The target is a BrnT family toxin from a Chloroflexota bacterium.

Target sequence: MSRYDWDQEKARVNLAKHGVSFEDAETVPGSGLARWAPDPLGHNDSARFVITGYSARGVLLVVVTSEHGPRPRIISARRATKREQHAYEARP

Starting antibody Fv, with its heavy chain (HC) and light chain (LC) each numbered sequentially: VH: QVQLQQSGAEVMKPGASVKISCKGTGYTFEHSVMEWVKQRPGHGLERIGEIDMYTGVLNYNEKFRGKATFTADKSSKTAYMQLSSLTSEDSAVYYCAREDEQDQAMDYWGQGTSVTVSS VL: DVLMTQTPLSLPVSLGDQASISCRSSQSLLRKSGNIYLEWYLQKPGQSPKLLIYKVSNRASGVPDRFSGSGSGTDFTLKISRVEAEDLGVYYCFQDSPNSATFGGGTKLEIK

All structures and effects on binding here come from a structure prediction model, so they are presumably sensible guesses but not measurements.

Step 1: what does HC T55S + LC S97F do to the starting design?

Prediction: The pair is computed to be strongly unfavorable. HC T55 only grazes target E84, and LC S97 lies at the edge of target R83 and H86. The variant cannot be placed reliably, and these faint contacts do not explain why, though a phenylalanine may be too bulky for that spot.

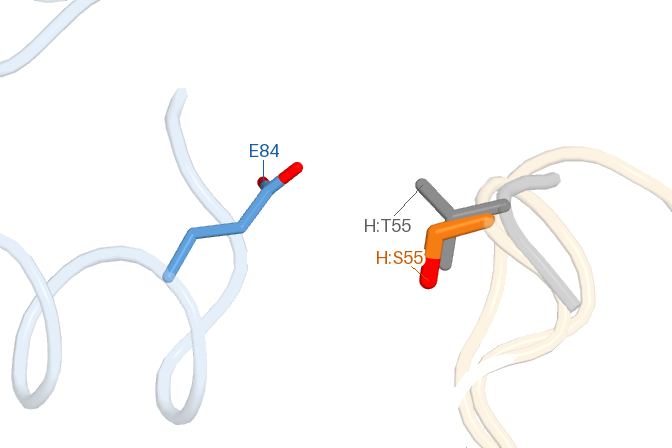
HC T55S beside target E84, laid onto the earlier pose, with the old side chain gray, the new one orange and the target blue. These views use one predicted model apiece and draw its polar contacts as dashes; the discussion ignores those that don't recur across predictions.

Step 2: how about HC E35Y+N59T with LC R31L+F94R?

Prediction: This set is predicted to be strongly deleterious. HC N59 rests against target R83 and LC R31 against target E89, while HC E35 and LC F94 skim target R83 and K82, respectively. No dependable pose emerges afterward. Removing an acid and adding an arginine near two basic target residues could be responsible, but no mutation is tested alone.

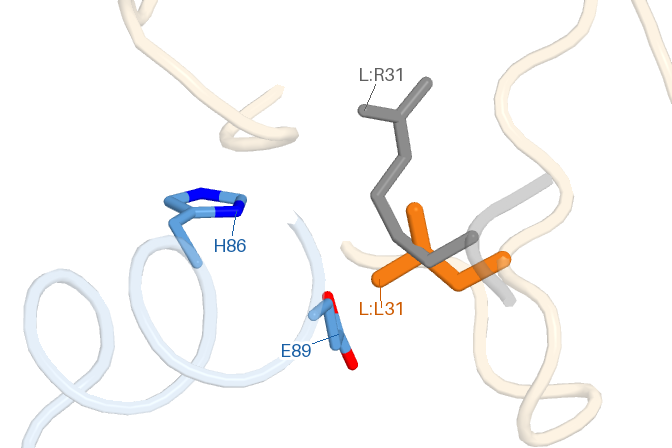
LC R31L on the earlier pose, with target H86 and E89.

Step 3: what happens with HC N59E+A105E?

Prediction: The computed effect is highly unfavorable. HC N59 leans on target R83, HC A105 has no lasting contact, and the variant's placement is uncertain. A glutamate near an arginine looks attractive on paper, so charge matching alone does not account for this result.

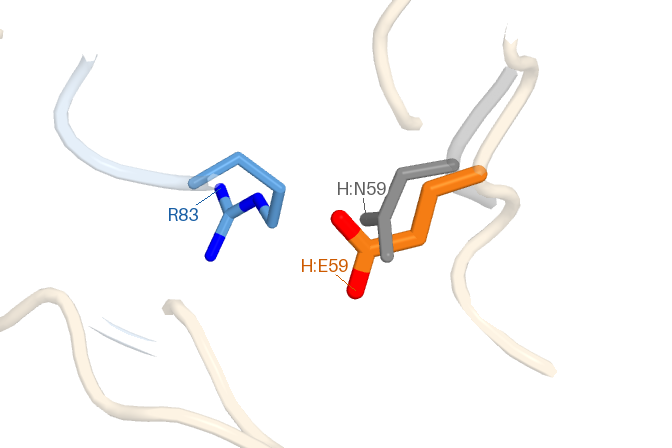
HC N59E and target R83, shown on the earlier pose.

Step 4: how does HC E50K + LC D96W fare?

Prediction: It is predicted to be severely deleterious. HC E50 forms a salt bridge with target R83, while LC D96 bridges to target K82 and R83 and hydrogen bonds to H86. Lysine reverses one charge and tryptophan replaces the other with a large ring. The model finds no convincing pose, plausibly because this basic patch loses acidic partners.

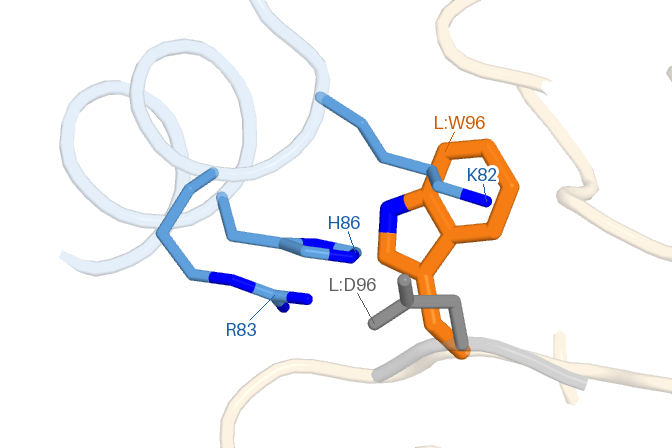
LC D96W overlaid on the earlier pose, with target K82, R83 and H86.

Step 5: what comes of HC N59W+E101Q+Q104P with LC S33I?

Prediction: Together they are computed to be unfavorable. Beforehand, HC N59 touches target R83, and hydrogen bonds join HC E101 to target H18, HC Q104 to target A80 and K82, and LC S33 to target E89. The new contacts cannot be read with confidence. Proline may disturb the HC loop's backbone, and isoleucine lacks serine's hydroxyl, but the blame cannot be divided.

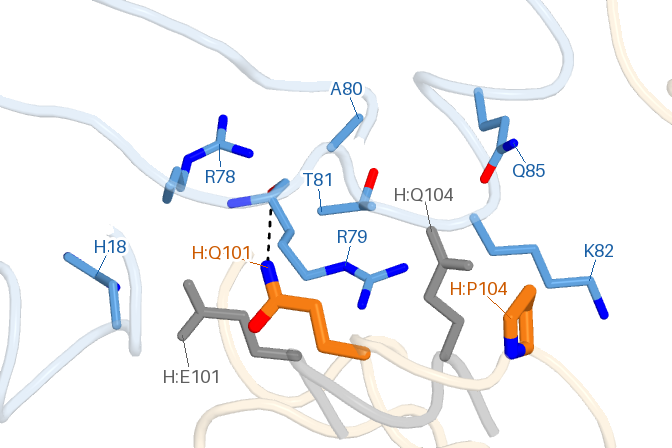
HC E101Q+Q104P with target H18, R78 through K82, and Q85.

Step 6: what about HC Y54Q + LC S97T?

Prediction: The pair is predicted to be beneficial, giving a new best design so far. Where HC Y54 hardly meets target R78, glutamine settles against it, perhaps because a flexible polar side chain fits beside the arginine more easily than a ring. LC T97 keeps serine's faint contact with target R83 and H86. Elsewhere, HC H31 gains contact with target H18, and HC T28 leaves target K17. Either mutation could contribute, and both carry forward.

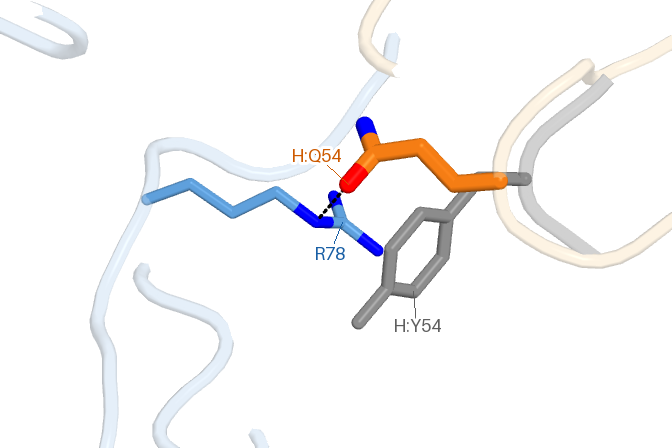
HC Y54Q next to target R78.

Step 7: where does LC Y37H+D96F lead?

Prediction: The change is computed to be strongly unfavorable. LC Y37 lies across target K82, Q85 and H86 and hydrogen bonds to Q85, while LC D96 pairs with target K82 and R83. No trustworthy pose remains. Phenylalanine cannot form salt bridges, and the smaller histidine may cover less of this target helix.

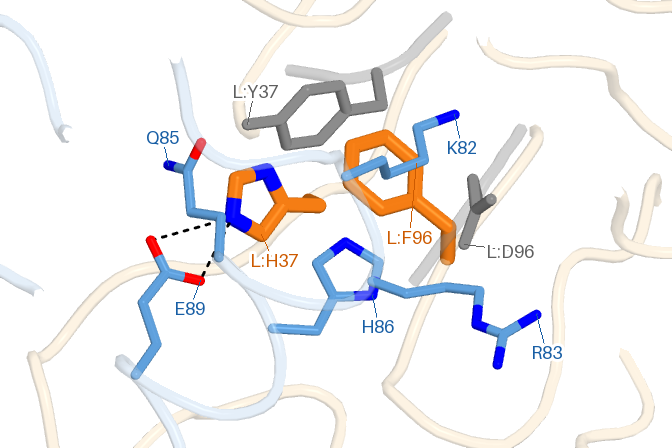
LC Y37H+D96F among target K82, R83, Q85, H86 and E89.

Step 8: what is the effect of HC E35D with LC R31P+S33A+Y37H?

Prediction: These mutations are predicted to be deleterious. HC D35 loses the glutamate's slight contact with target R83. LC P31 meets target E89 where the arginine met H86, and LC A33 bonds to E89 only backbone to backbone. LC H37 hydrogen bonds to target Q85 and E89 but gives up tyrosine's contact with K82 and H86. The binder shifts, and new bonds from HC H31 to the target backbone apparently do not offset lost packing at target T81 and R83.

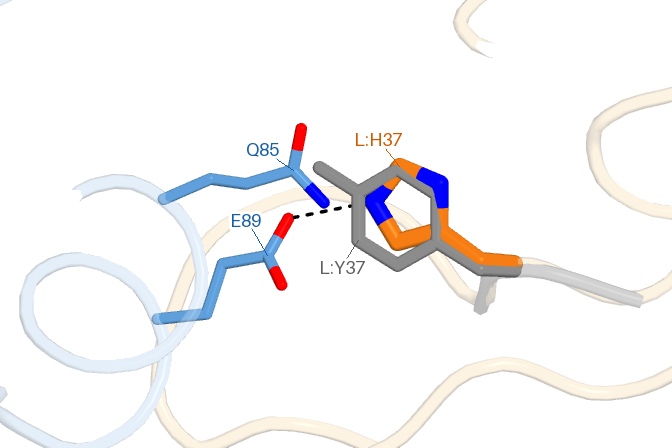
LC Y37H with target Q85 and E89, the old binder laid onto the new pose.

Step 9: how does the design respond to LC N35L+D96Q?

Prediction: The response is computed to be very unfavorable. LC N35 only brushes target Q85, so suspicion falls mainly on LC D96Q, which puts a longer, neutral side chain where an acid engages target K82, R83 and H86. That remains an inference, since the variant has no reliable pose.

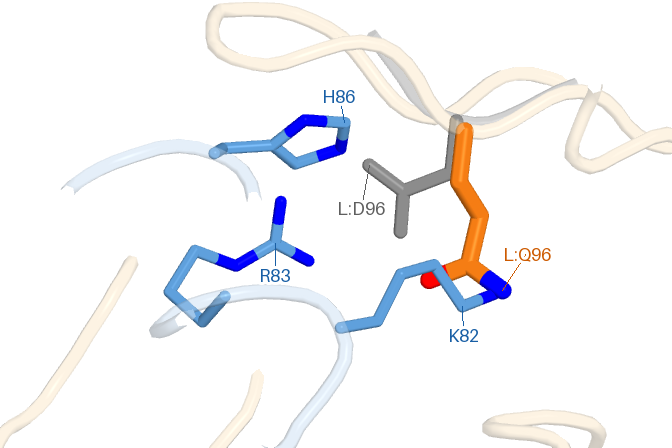
LC D96Q on the earlier pose, facing target K82, R83 and H86.

Step 10: what follows from HC E99M + LC T97S?

Prediction: A strongly deleterious effect is predicted. HC E99 hydrogen bonds to the backbone of target K82, a job methionine is poorly suited to, and the model cannot settle on a pose. LC T97S merely restores the starting residue near target R83 and H86, making the lost polar group the likelier cause.

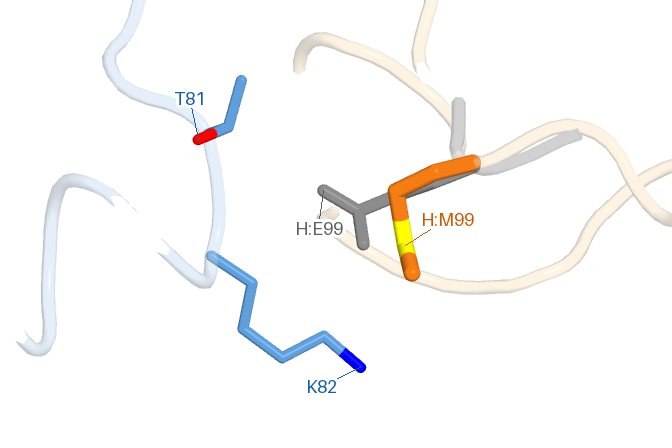
HC E99M with target T81 and K82, set on the earlier pose.

Step 11: what do HC N59Q + LC N35Q bring?

Prediction: They are predicted to be neutral and are not kept. HC Q59 lies against target R83 as asparagine does, while LC Q35 loses a marginal contact with target Q85. Among other small adjustments, HC E99 trades its bond to the target K82 backbone for a salt bridge. Both sites seem to tolerate a longer amide.

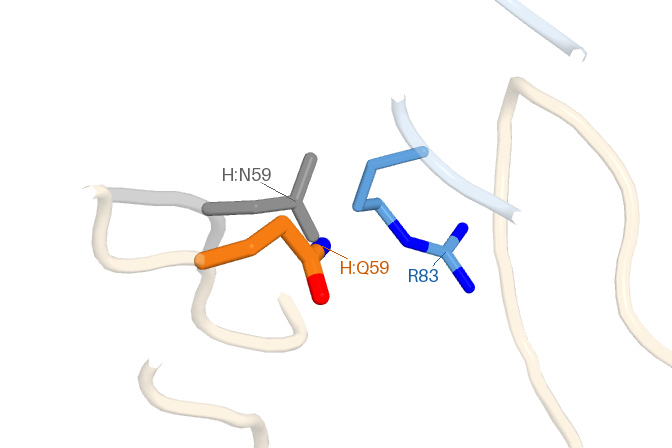
HC N59Q alongside target R83.

Step 12: how does HC H31D+Q102I turn out?

Prediction: It is computed to be favorable and becomes the best design so far. HC H31 touches target H18, whereas the new aspartate forms a salt bridge with target K17. HC I102 turns a glancing contact with target R79 into real packing, plausibly along the arginine's hydrocarbon stem. LC K32 also gains contact with target E89. Both mutations make chemical sense, though their contributions are not separated.

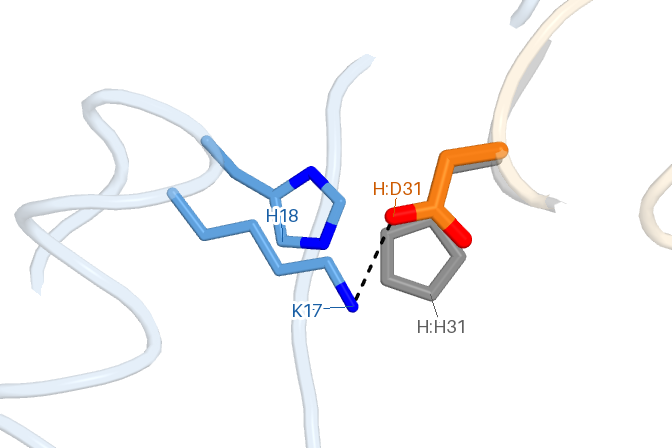
HC H31D near target K17 and H18.

Step 13: what happens with LC R31N+D96N?

Prediction: This pair is predicted to be highly deleterious. LC N31 still hydrogen bonds to target E89, and LC N96 still touches target K82 and bonds to H86. What disappears are the salt bridges, from LC R31 to target E89 and from LC D96 to target K82 and R83. Asparagine nearly matches aspartate in shape, which suggests that charge matters at LC 96, although LC R31N may share the cost.

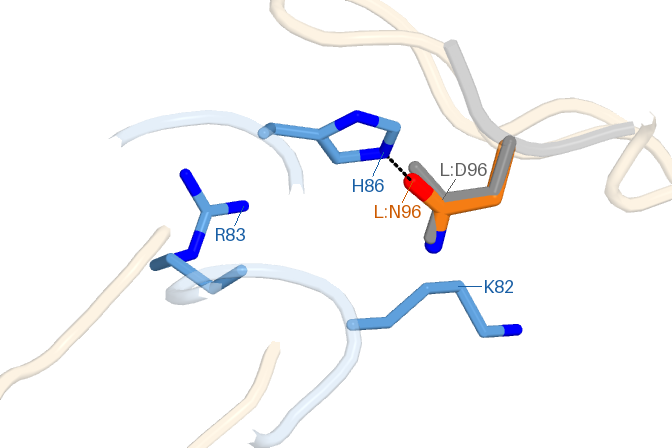
LC D96N with target K82, R83 and H86.

Step 14: what about HC T55V+V57I+D103S+Q104N?

Prediction: The combination is predicted to be beneficial, and all four mutations join the best design so far. HC N104 preserves glutamine's hydrogen bonds to target A80 and K82 with a shorter side chain, which may be easier to hold in place. HC V55 drops faint contacts with target R78 and E84, and HC 57 and 103 have no persistent contact before or after. LC Y37 gains a bond to target Q85 and contacts around target E89 rearrange, but none of this clearly explains the gain.

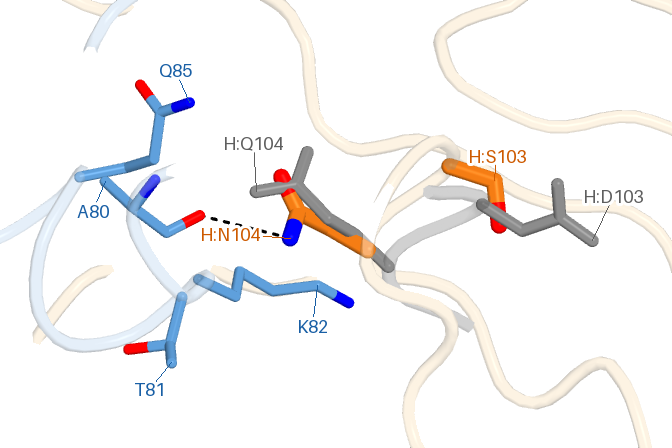
HC D103S+Q104N beside target A80, T81, K82 and Q85.

Step 15: how does HC D52N+E99Q compare?

Prediction: It is computed to make little difference and is left behind. HC N52 removes a negative charge close to target E84, and HC Q99 keeps glutamate's hydrogen bond to the target K82 backbone. Set beside the methionine in step 10, this suggests that hydrogen bonding matters more than charge at HC 99.

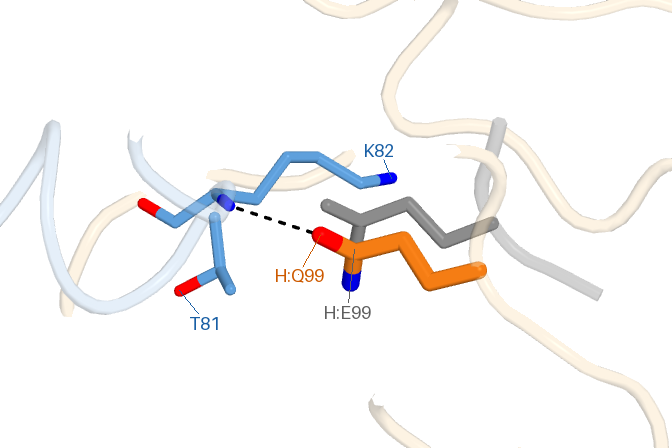
HC E99Q next to target T81 and K82.

Step 16: what results from HC T28S+D31R with LC T97L+P98F?

Prediction: The outcome is computed to be strongly unfavorable. HC S28 loses contact with target K17, and HC R31 exchanges the K17 salt bridge for contacts along target A16 to G19 and with R79. LC L97 still only skims target H86, while LC F98 extends proline's H86 contact to K82 and Q85. The binder moves, with HC E50 now bridging to target K82 and packing lost at T81 and R83. The new contacts seem a poor substitute for the earlier arrangement.

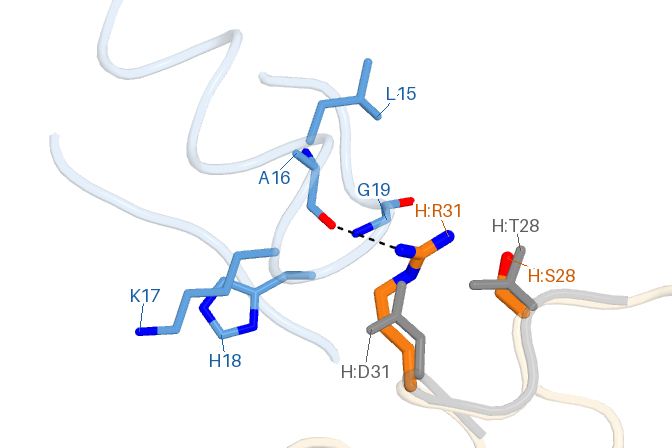
HC T28S+D31R with target L15 through G19, the old binder laid onto the new pose.

Step 17: what does HC V55T+E99Q do?

Prediction: The predicted effect is neutral, so the best design so far stands. Neither valine nor threonine at HC 55 holds a steady target contact here, and HC Q99 again retains the bond to the target K82 backbone. This hints that HC T55V is not the main source of the gain in step 14.

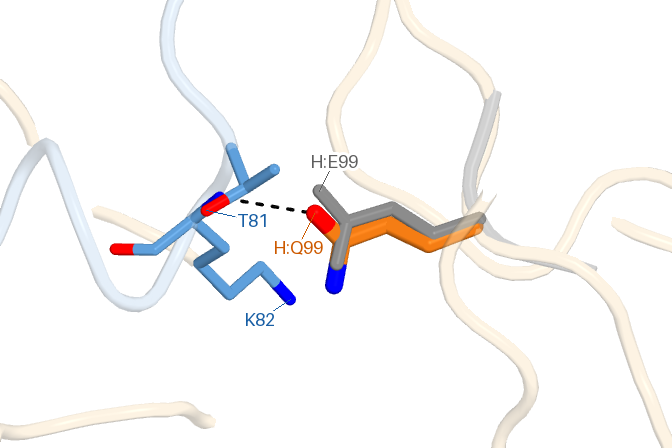
HC E99Q shown with target T81 and K82.

The overall best is the design from step 14, carrying HC H31D+Y54Q+T55V+V57I+Q102I+D103S+Q104N and LC S97T. It is predicted to be far better than the start, with moderate confidence in its interface.

Final sequence: VH: QVQLQQSGAEVMKPGASVKISCKGTGYTFEDSVMEWVKQRPGHGLERIGEIDMQVGILNYNEKFRGKATFTADKSSKTAYMQLSSLTSEDSAVYYCAREDEISNAMDYWGQGTSVTVSS VL: DVLMTQTPLSLPVSLGDQASISCRSSQSLLRKSGNIYLEWYLQKPGQSPKLLIYKVSNRASGVPDRFSGSGSGTDFTLKISRVEAEDLGVYYCFQDTPNSATFGGGTKLEIK

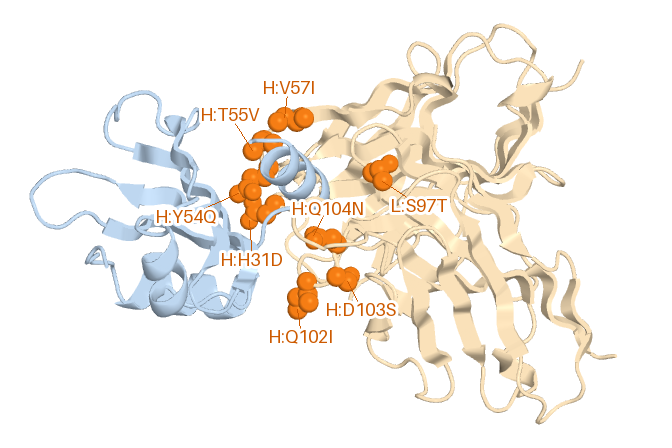
The whole final complex, with the target pale blue, the binder pale orange and side chains that differ from the start as orange spheres.

Against this target, the predictions favor acids facing K82 and R83, supplied by LC D96, LC E39 and HC E50. The case is strongest for LC D96: every variant replacing it is computed to be far worse, though each also carries another mutation. Along the same target helix, the favored design keeps a broad, hydrogen-bonding ring at LC Y37, a compact LC P98 against target H86, and polar LC R31 and S33 near target E89. The target backbone at A80 and K82 is met by polar side chains, asparagine at HC 104 and glutamate or glutamine at HC 99.

Around that core, the predicted gains come with an acid at HC 31 for target K17, glutamine at HC 54 for target R78, and a hydrophobic side chain at HC 102 against target R79. The predictions disfavor combinations that remove the core salt bridges, put bulky residues at LC 96 to 98, or gain peripheral contacts while shifting the binder's packing away from target T81 and R83.